The target is a bacterial DUF3052 domain-containing protein.

Target sequence: MTPYALASLPAMLGIRAGSKVSVINPPRGFVQKLNPLPDGVEFLITAQTGLDVILFFSQDAKELVQRLPALARAMALTGGIWVCWPGGEGIKTSLSEDFVRQAALDIGLVDNKICIIDSTWTGLRLVRRPRGRLDKPEGRKQAPAQA

Starting minibinder: RSDSEKQIALVYKKAYDFLKDEKNRGYSREELIERGRKYLKRKFGDFPILNEAYAKIIDEVLAKL

Structure prediction before any mutation:
Amino acid sequence: MTPYALASLPAMLGIRAGSKVSVINPPRGFVQKLNPLPDGVEFLITAQTGLDVILFFSQDAKELVQRLPALARAMALTGGIWVCWPGGEGIKTSLSEDFVRQAALDIGLVDNKICIIDSTWTGLRLVRRPRGRLDKPEGRKQAPAQA
Amino acid sequence: RSDSEKQIALVYKKAYDFLKDEKNRGYSREELIERGRKYLKRKFGDFPILNEAYAKIIDEVLAKL
């Protein structure tokens, strides 16, 4: 056992009982790593609306920029998009945390969480910017630099 | 290197970068601990099982700053 405890992968990804989940371009074996799932989780295609968790695996910056607006429209109001990109040796990608964050900002989304998915993949969770949510002085100013 | 080791390394890196910036802004050690805890919970999840790891990582980071 490691010296640090970890939450389960579904919990870290925000998958709860009854969640509507879409998984796009997952690496082989990824969906099985989500087991055991909370009760009532539904896996839906990307054409659905009201999705609680969207997992989008990509290696290509152009693909991300082209697809992200439609994913945002498919997302429930309180939902999130995990954009997952590969890292490490031998993996070619035009994506980075900073690129994903900027792509989100360009369409009005913000990031709020980051997670190691596995040895290859890192995910950044994108959510809708809360309207009027930040009238409290400390909420947004508590995480000014995330580099 | 395991997935959990990579996750811990990422938590440490984000904590280090955040607390270094906050220290340069003049926050006291007590403030750095509280601000670091809130930052890590926001960034990686507010799960009770993670709280001890966050506290330990913050202490390790502050010892190096």

All structures and effects described here come from a structure prediction model rather than measurement, and real binding may differ.

## K41L

The first mutant, K41L in the binder's second helix, is predicted to be harmful. Lysine only grazes target K113, and leucine does the same, so the contacts do not explain the decline. The starting design remains the reference, the best design so far and the basis for the next mutant.

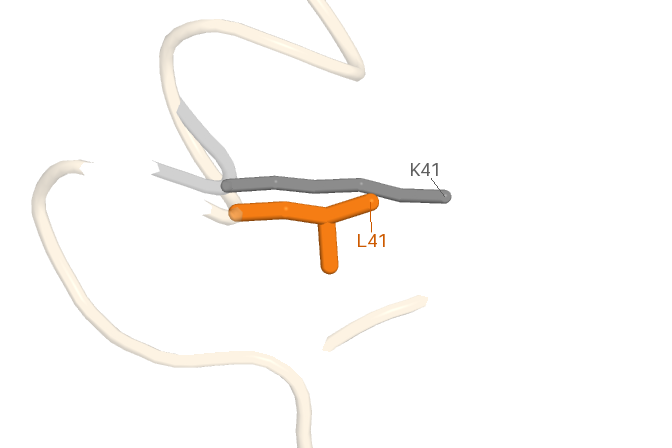
K41L in close-up, with the old side chain gray and the new one orange; target residues, blue in the close-ups, are too distant to be drawn here. The close-ups each come from a single predicted structure, whose polar contacts are dashed; the discussion ignores those that don't recur across predictions.

## F44S

F44S, also in helix 2, is predicted to be very harmful. The phenylalanine rests against target I114, whereas the serine mutant cannot be placed reliably on the target. A small polar side chain probably cannot replace the ring's hydrophobic contact.

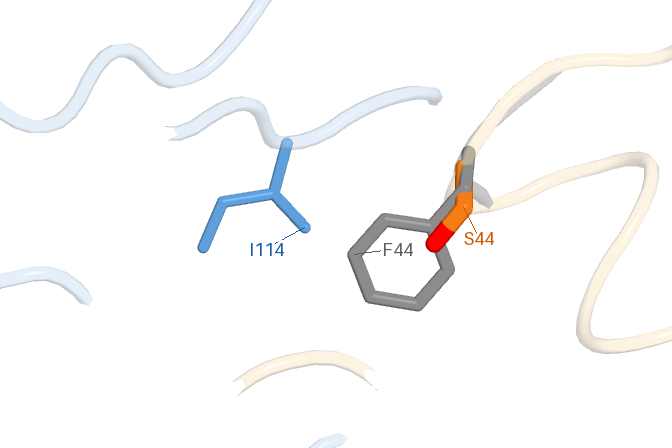
F44S beside target I114, with the mutant laid onto the reference pose.

## D21R/K43S

Together, D21R and K43S are predicted to do severe harm. Binder D21, in helix 1, has no lasting target contact. K43, in helix 2, forms a salt bridge with target D111 and a backbone hydrogen bond with I114, though it lies near the like charge of R101. The mutant has no dependable binding geometry. Losing the salt bridge is a plausible cause, but the two mutations are not separated.

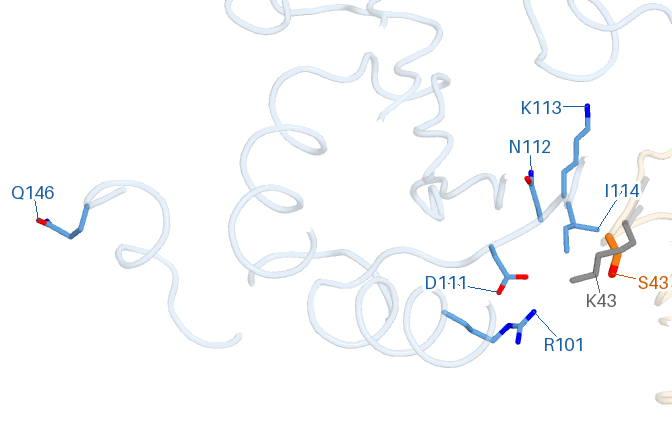
K43S with target R101, D111, N112, K113 and I114.

## R35A/K41W

The helix 2 pair R35A/K41W is predicted to be harmful. Binder R35 does not consistently reach the target and K41 only brushes target K113, yet the mutant's placement becomes uncertain. These sparse contacts offer no clear explanation.

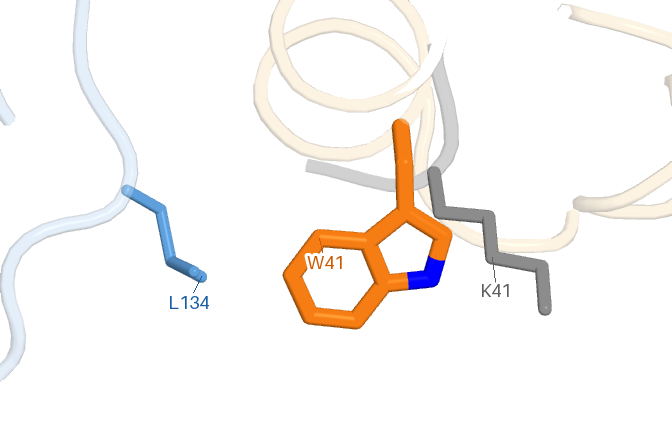
K41W near target L134.

## F18L

In helix 1, F18L is predicted to be harmless, with no real gain either. Neither side chain keeps contact with the target, which fits a neutral exchange of one hydrophobic residue for another. The reference retains F18.

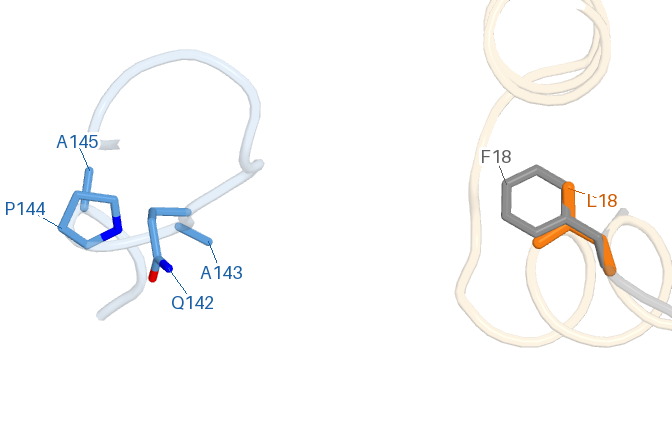
F18L with target Q142, A143, P144 and A145.

## K14Q

The prediction for K14Q, in helix 1, is strongly harmful. The lysine pairs with target E97 while lying close to the positive R101. Glutamine removes both attraction and repulsion, and the complex is no longer modelled with confidence. The salt bridge appears to be worth more than the nearby like charge costs.

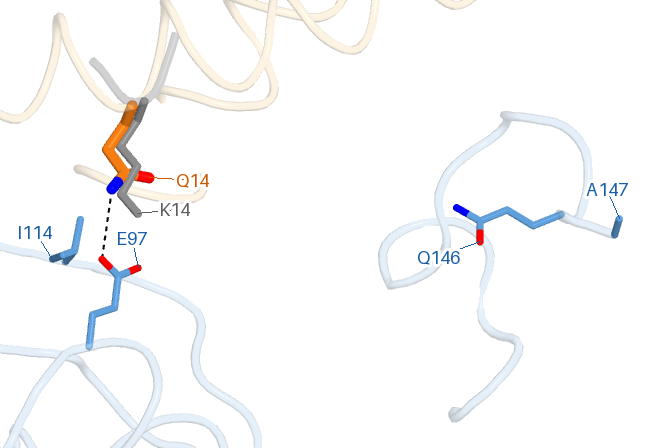
K14Q with target E97, I114, Q146 and A147.

## S4D

S4D, near the start of helix 1, is predicted to be helpful. Serine only skims target T2 and L6, while aspartate settles against both. The binder also shifts, bringing its I8 against target L6. No salt bridge appears for D4, so the benefit may come from a closer fit to the target's N-terminal loop. This mutant becomes the reference.

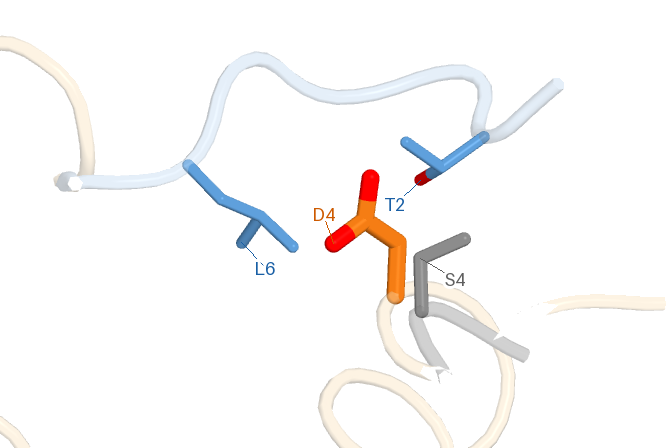
S4D beside target T2 and L6.

## Y27F/L50M

Combining Y27F with L50M is predicted to be very helpful. In a binder loop, Y27 hydrogen-bonds to the backbone of target K141 and Q142 and lies against A143 and P144. Phenylalanine, lacking the hydroxyl, holds none of these contacts in this mutant.

In helix 3, L50 touches target L6, while methionine reaches A7 and M12 as well. Its longer, flexible chain may fill this hydrophobic patch better, although the comparison cannot assign credit to either mutation. Both are carried forward.

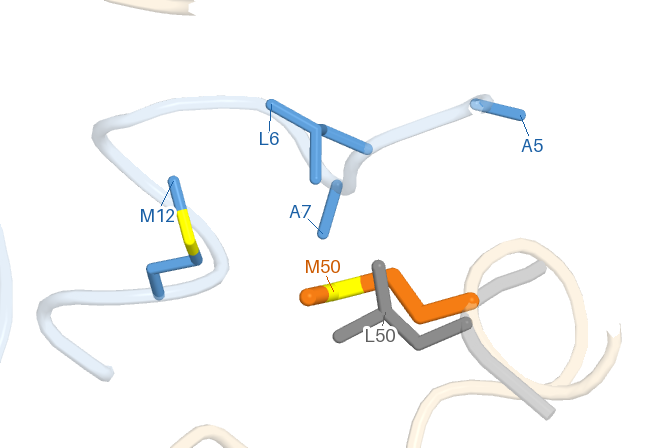
L50M with target A5, L6, A7 and M12.

## F47V/E60F

F47V/E60F is predicted to be highly harmful. The binder's loop residue F47 covers target A7, A11 and M12, but valine reaches only A7, and binder M50 also loses M12. In helix 3, E60F removes a hydrogen bond to target Y4. Poorer coverage of the hydrophobic patch is a likely cost, though either mutation could contribute.

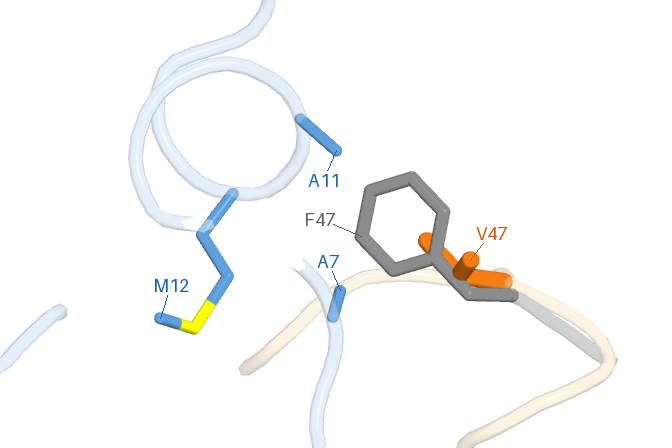
F47V with target A7, A11 and M12.

## D3R

Reversing a charge in helix 1 with D3R is predicted to be helpful. Aspartate lies against target D118 and hydrogen-bonds to the backbone of S119. Arginine extends across L9, I116, I117 and D118 and bonds to the backbone of I116. Elsewhere, binder F27 gains contact with target A143 and P144. The broader packing probably helps, as may removing a negative charge beside D118. R3 joins the reference.

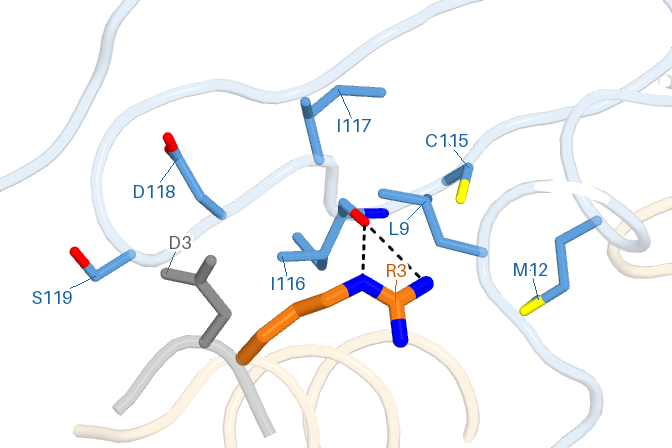
D3R with target L9, M12 and the stretch from C115 to S119.

## M50I

The single mutation M50I is predicted to be very harmful. Isoleucine keeps target L6 and A7 but loses M12, and binder F27 slips off target P144. Like the earlier leucine, isoleucine is hydrophobic but branched and shorter than methionine, which suggests that reaching M12 is what matters at this position.

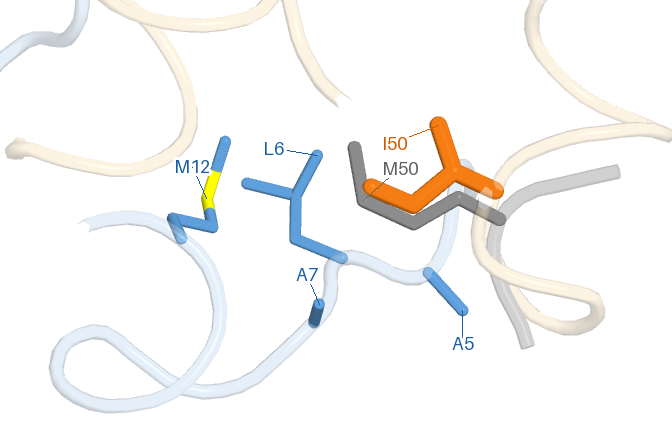
M50I with target A5, L6, A7 and M12.

## R3M/L10Y

Substantial harm is predicted for R3M/L10Y, both in helix 1. Methionine leaves the arginine's site around target I116 for Y4 and L6, making a backbone hydrogen bond with Y4. Tyrosine keeps the leucine's contacts with target I114 and I116, adds T122 and hydrogen-bonds to E97.

The binder shifts: its R1 engages target L6 and A7, but its D4 and Q7 lose L6, and its K6 loses I116. The new contacts apparently do not make up for the disturbed ones, and neither mutation can be blamed alone.

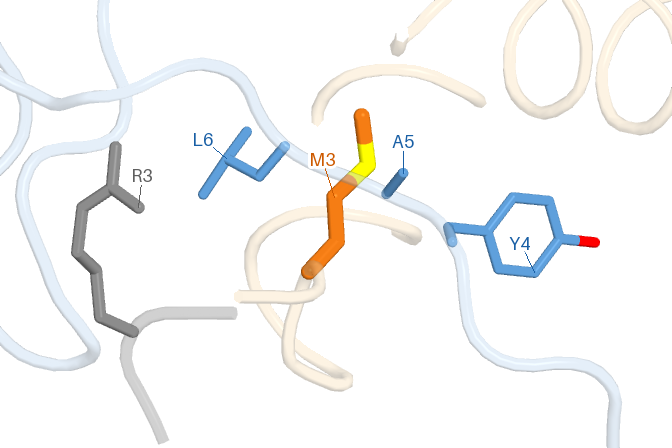
R3M with target Y4, A5 and L6, the reference binder being laid onto the new pose.

## D4L/K41Y

D4L/K41Y is predicted to be harmful. Leucine keeps target L6 and adds Y4, while tyrosine, like lysine, only grazes target K113. However, binder R3 loses target I117, binder I8 loses L6, and binder F27 loses P144. These scattered losses may outweigh the local gain, though it is unclear which mutation causes them.

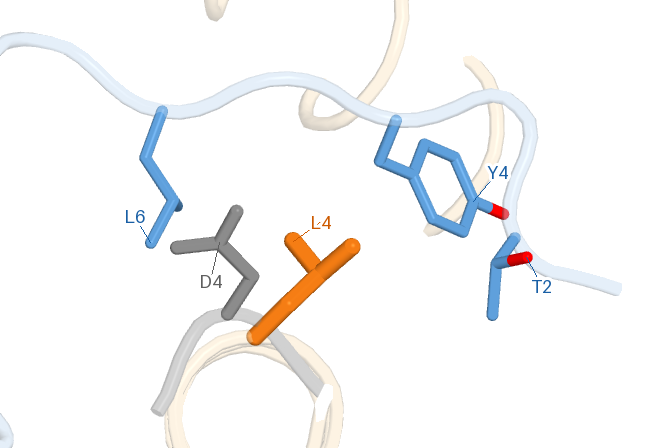
D4L with target T2, Y4 and L6.

## K43W/M50L

The mutant K43W/M50L is predicted to be severely harmful. Tryptophan preserves the backbone bond to target I114 and lies against N112, K113, I114 and P137, but gives up the salt bridge to D111. Leucine at binder position 50 retains only a faint contact with target A7, and binder R3 loses target L9. Both the missing charge pair and the thinner hydrophobic packing could be responsible.

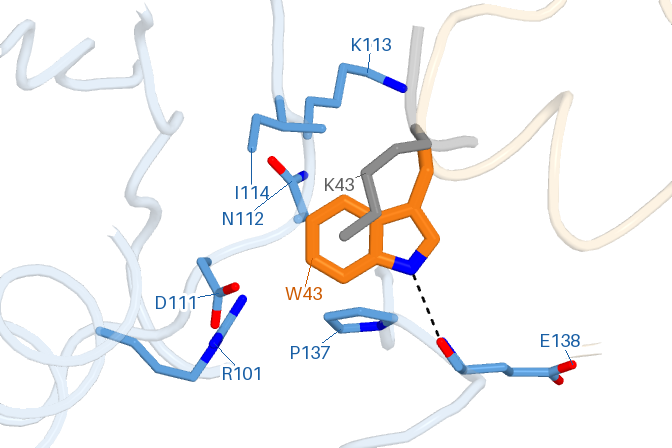
K43W with target R101, D111 through I114, P137 and E138.

## E60G

E60G is predicted to be harmless, leaving the design about level with the reference. The hydrogen bond to target Y4 disappears, so it seems to contribute little. This also points to F47V as the likelier source of harm in F47V/E60F. The reference keeps E60.

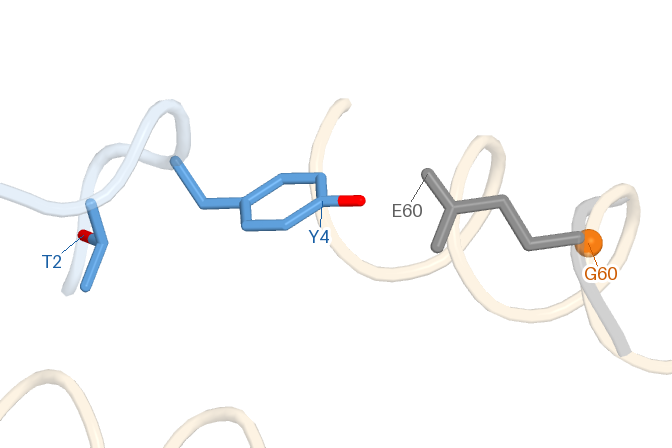
E60G near target T2 and Y4.

## E60K

At the same position, E60K is predicted to be neutral. Lysine hydrogen-bonds to target Y4 as glutamate does, and the site appears indifferent to the sign of the charge. The mutation is not retained.

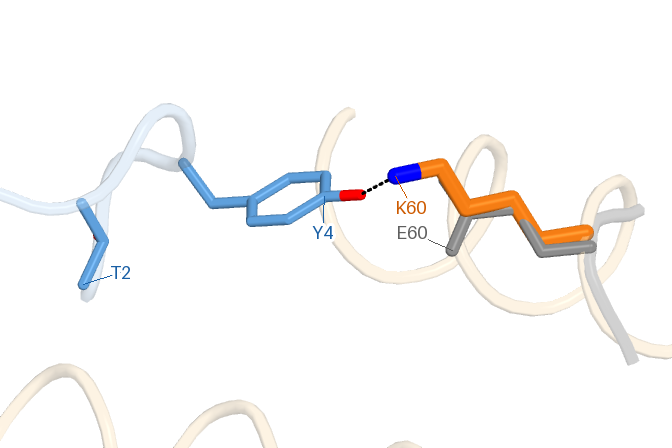
E60K near target T2 and Y4.

## R42K/K43D

The adjacent mutations R42K/K43D, in helix 2, are predicted to be harmful. Binder R42 hydrogen-bonds through its backbone to target K113, whereas lysine only brushes N112 and K113. Aspartate at position 43 keeps the backbone bond to target I114 but cannot form the salt bridge with D111. Either loss could account for the decline.

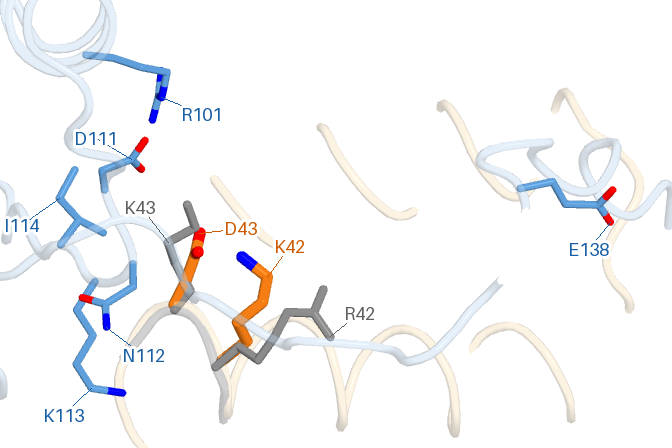
R42K/K43D with target R101, D111 through I114, and E138.

## What the target favors

The best design overall carries D3R/S4D/Y27F/L50M. It is predicted to be far better than the start, and its interface is modelled with confidence.

Final sequence: RSRDEKQIALVYKKAYDFLKDEKNRGFSREELIERGRKYLKRKFGDFPIMNEAYAKIIDEVLAKL

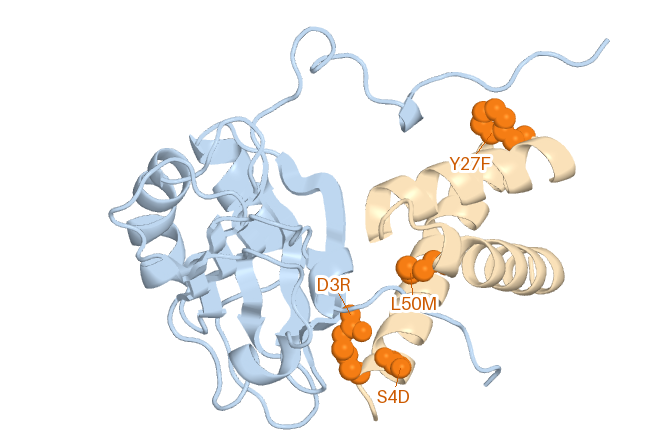
The final complex, with the target pale blue, the binder pale orange and side chains that differ from the start as orange spheres.

The predictions favor a binder that engages both the target strand from D111 to D118 and the N-terminal region from Y4 to M12. Along the strand, the best design sets hydrophobic L10 and F44 against target I114, with L10 also reaching I116. Long, positive side chains suit the surrounding sites: binder R3 lies across target I116 to D118, K14 pairs with target E97, and K43 with target D111. The evidence for L10 and K43 comes only from double mutants.

At the N-terminal region, the predictions favor methionine at binder position 50, spanning target L6, A7 and M12, and probably a large aromatic residue at 47. Aspartate is preferred to serine at binder position 4, beside target L6, while binder I8, A53, K56 and I57 surround target Y4.

Binder positions 18 and 60 tolerate the single mutations tried. The predictions disfavor a small polar residue at 44, loss of the positive charge at 14 and probably 43, and a shorter, branched side chain at 50. They also argue for keeping lysine at 41, although its contacts do not show why.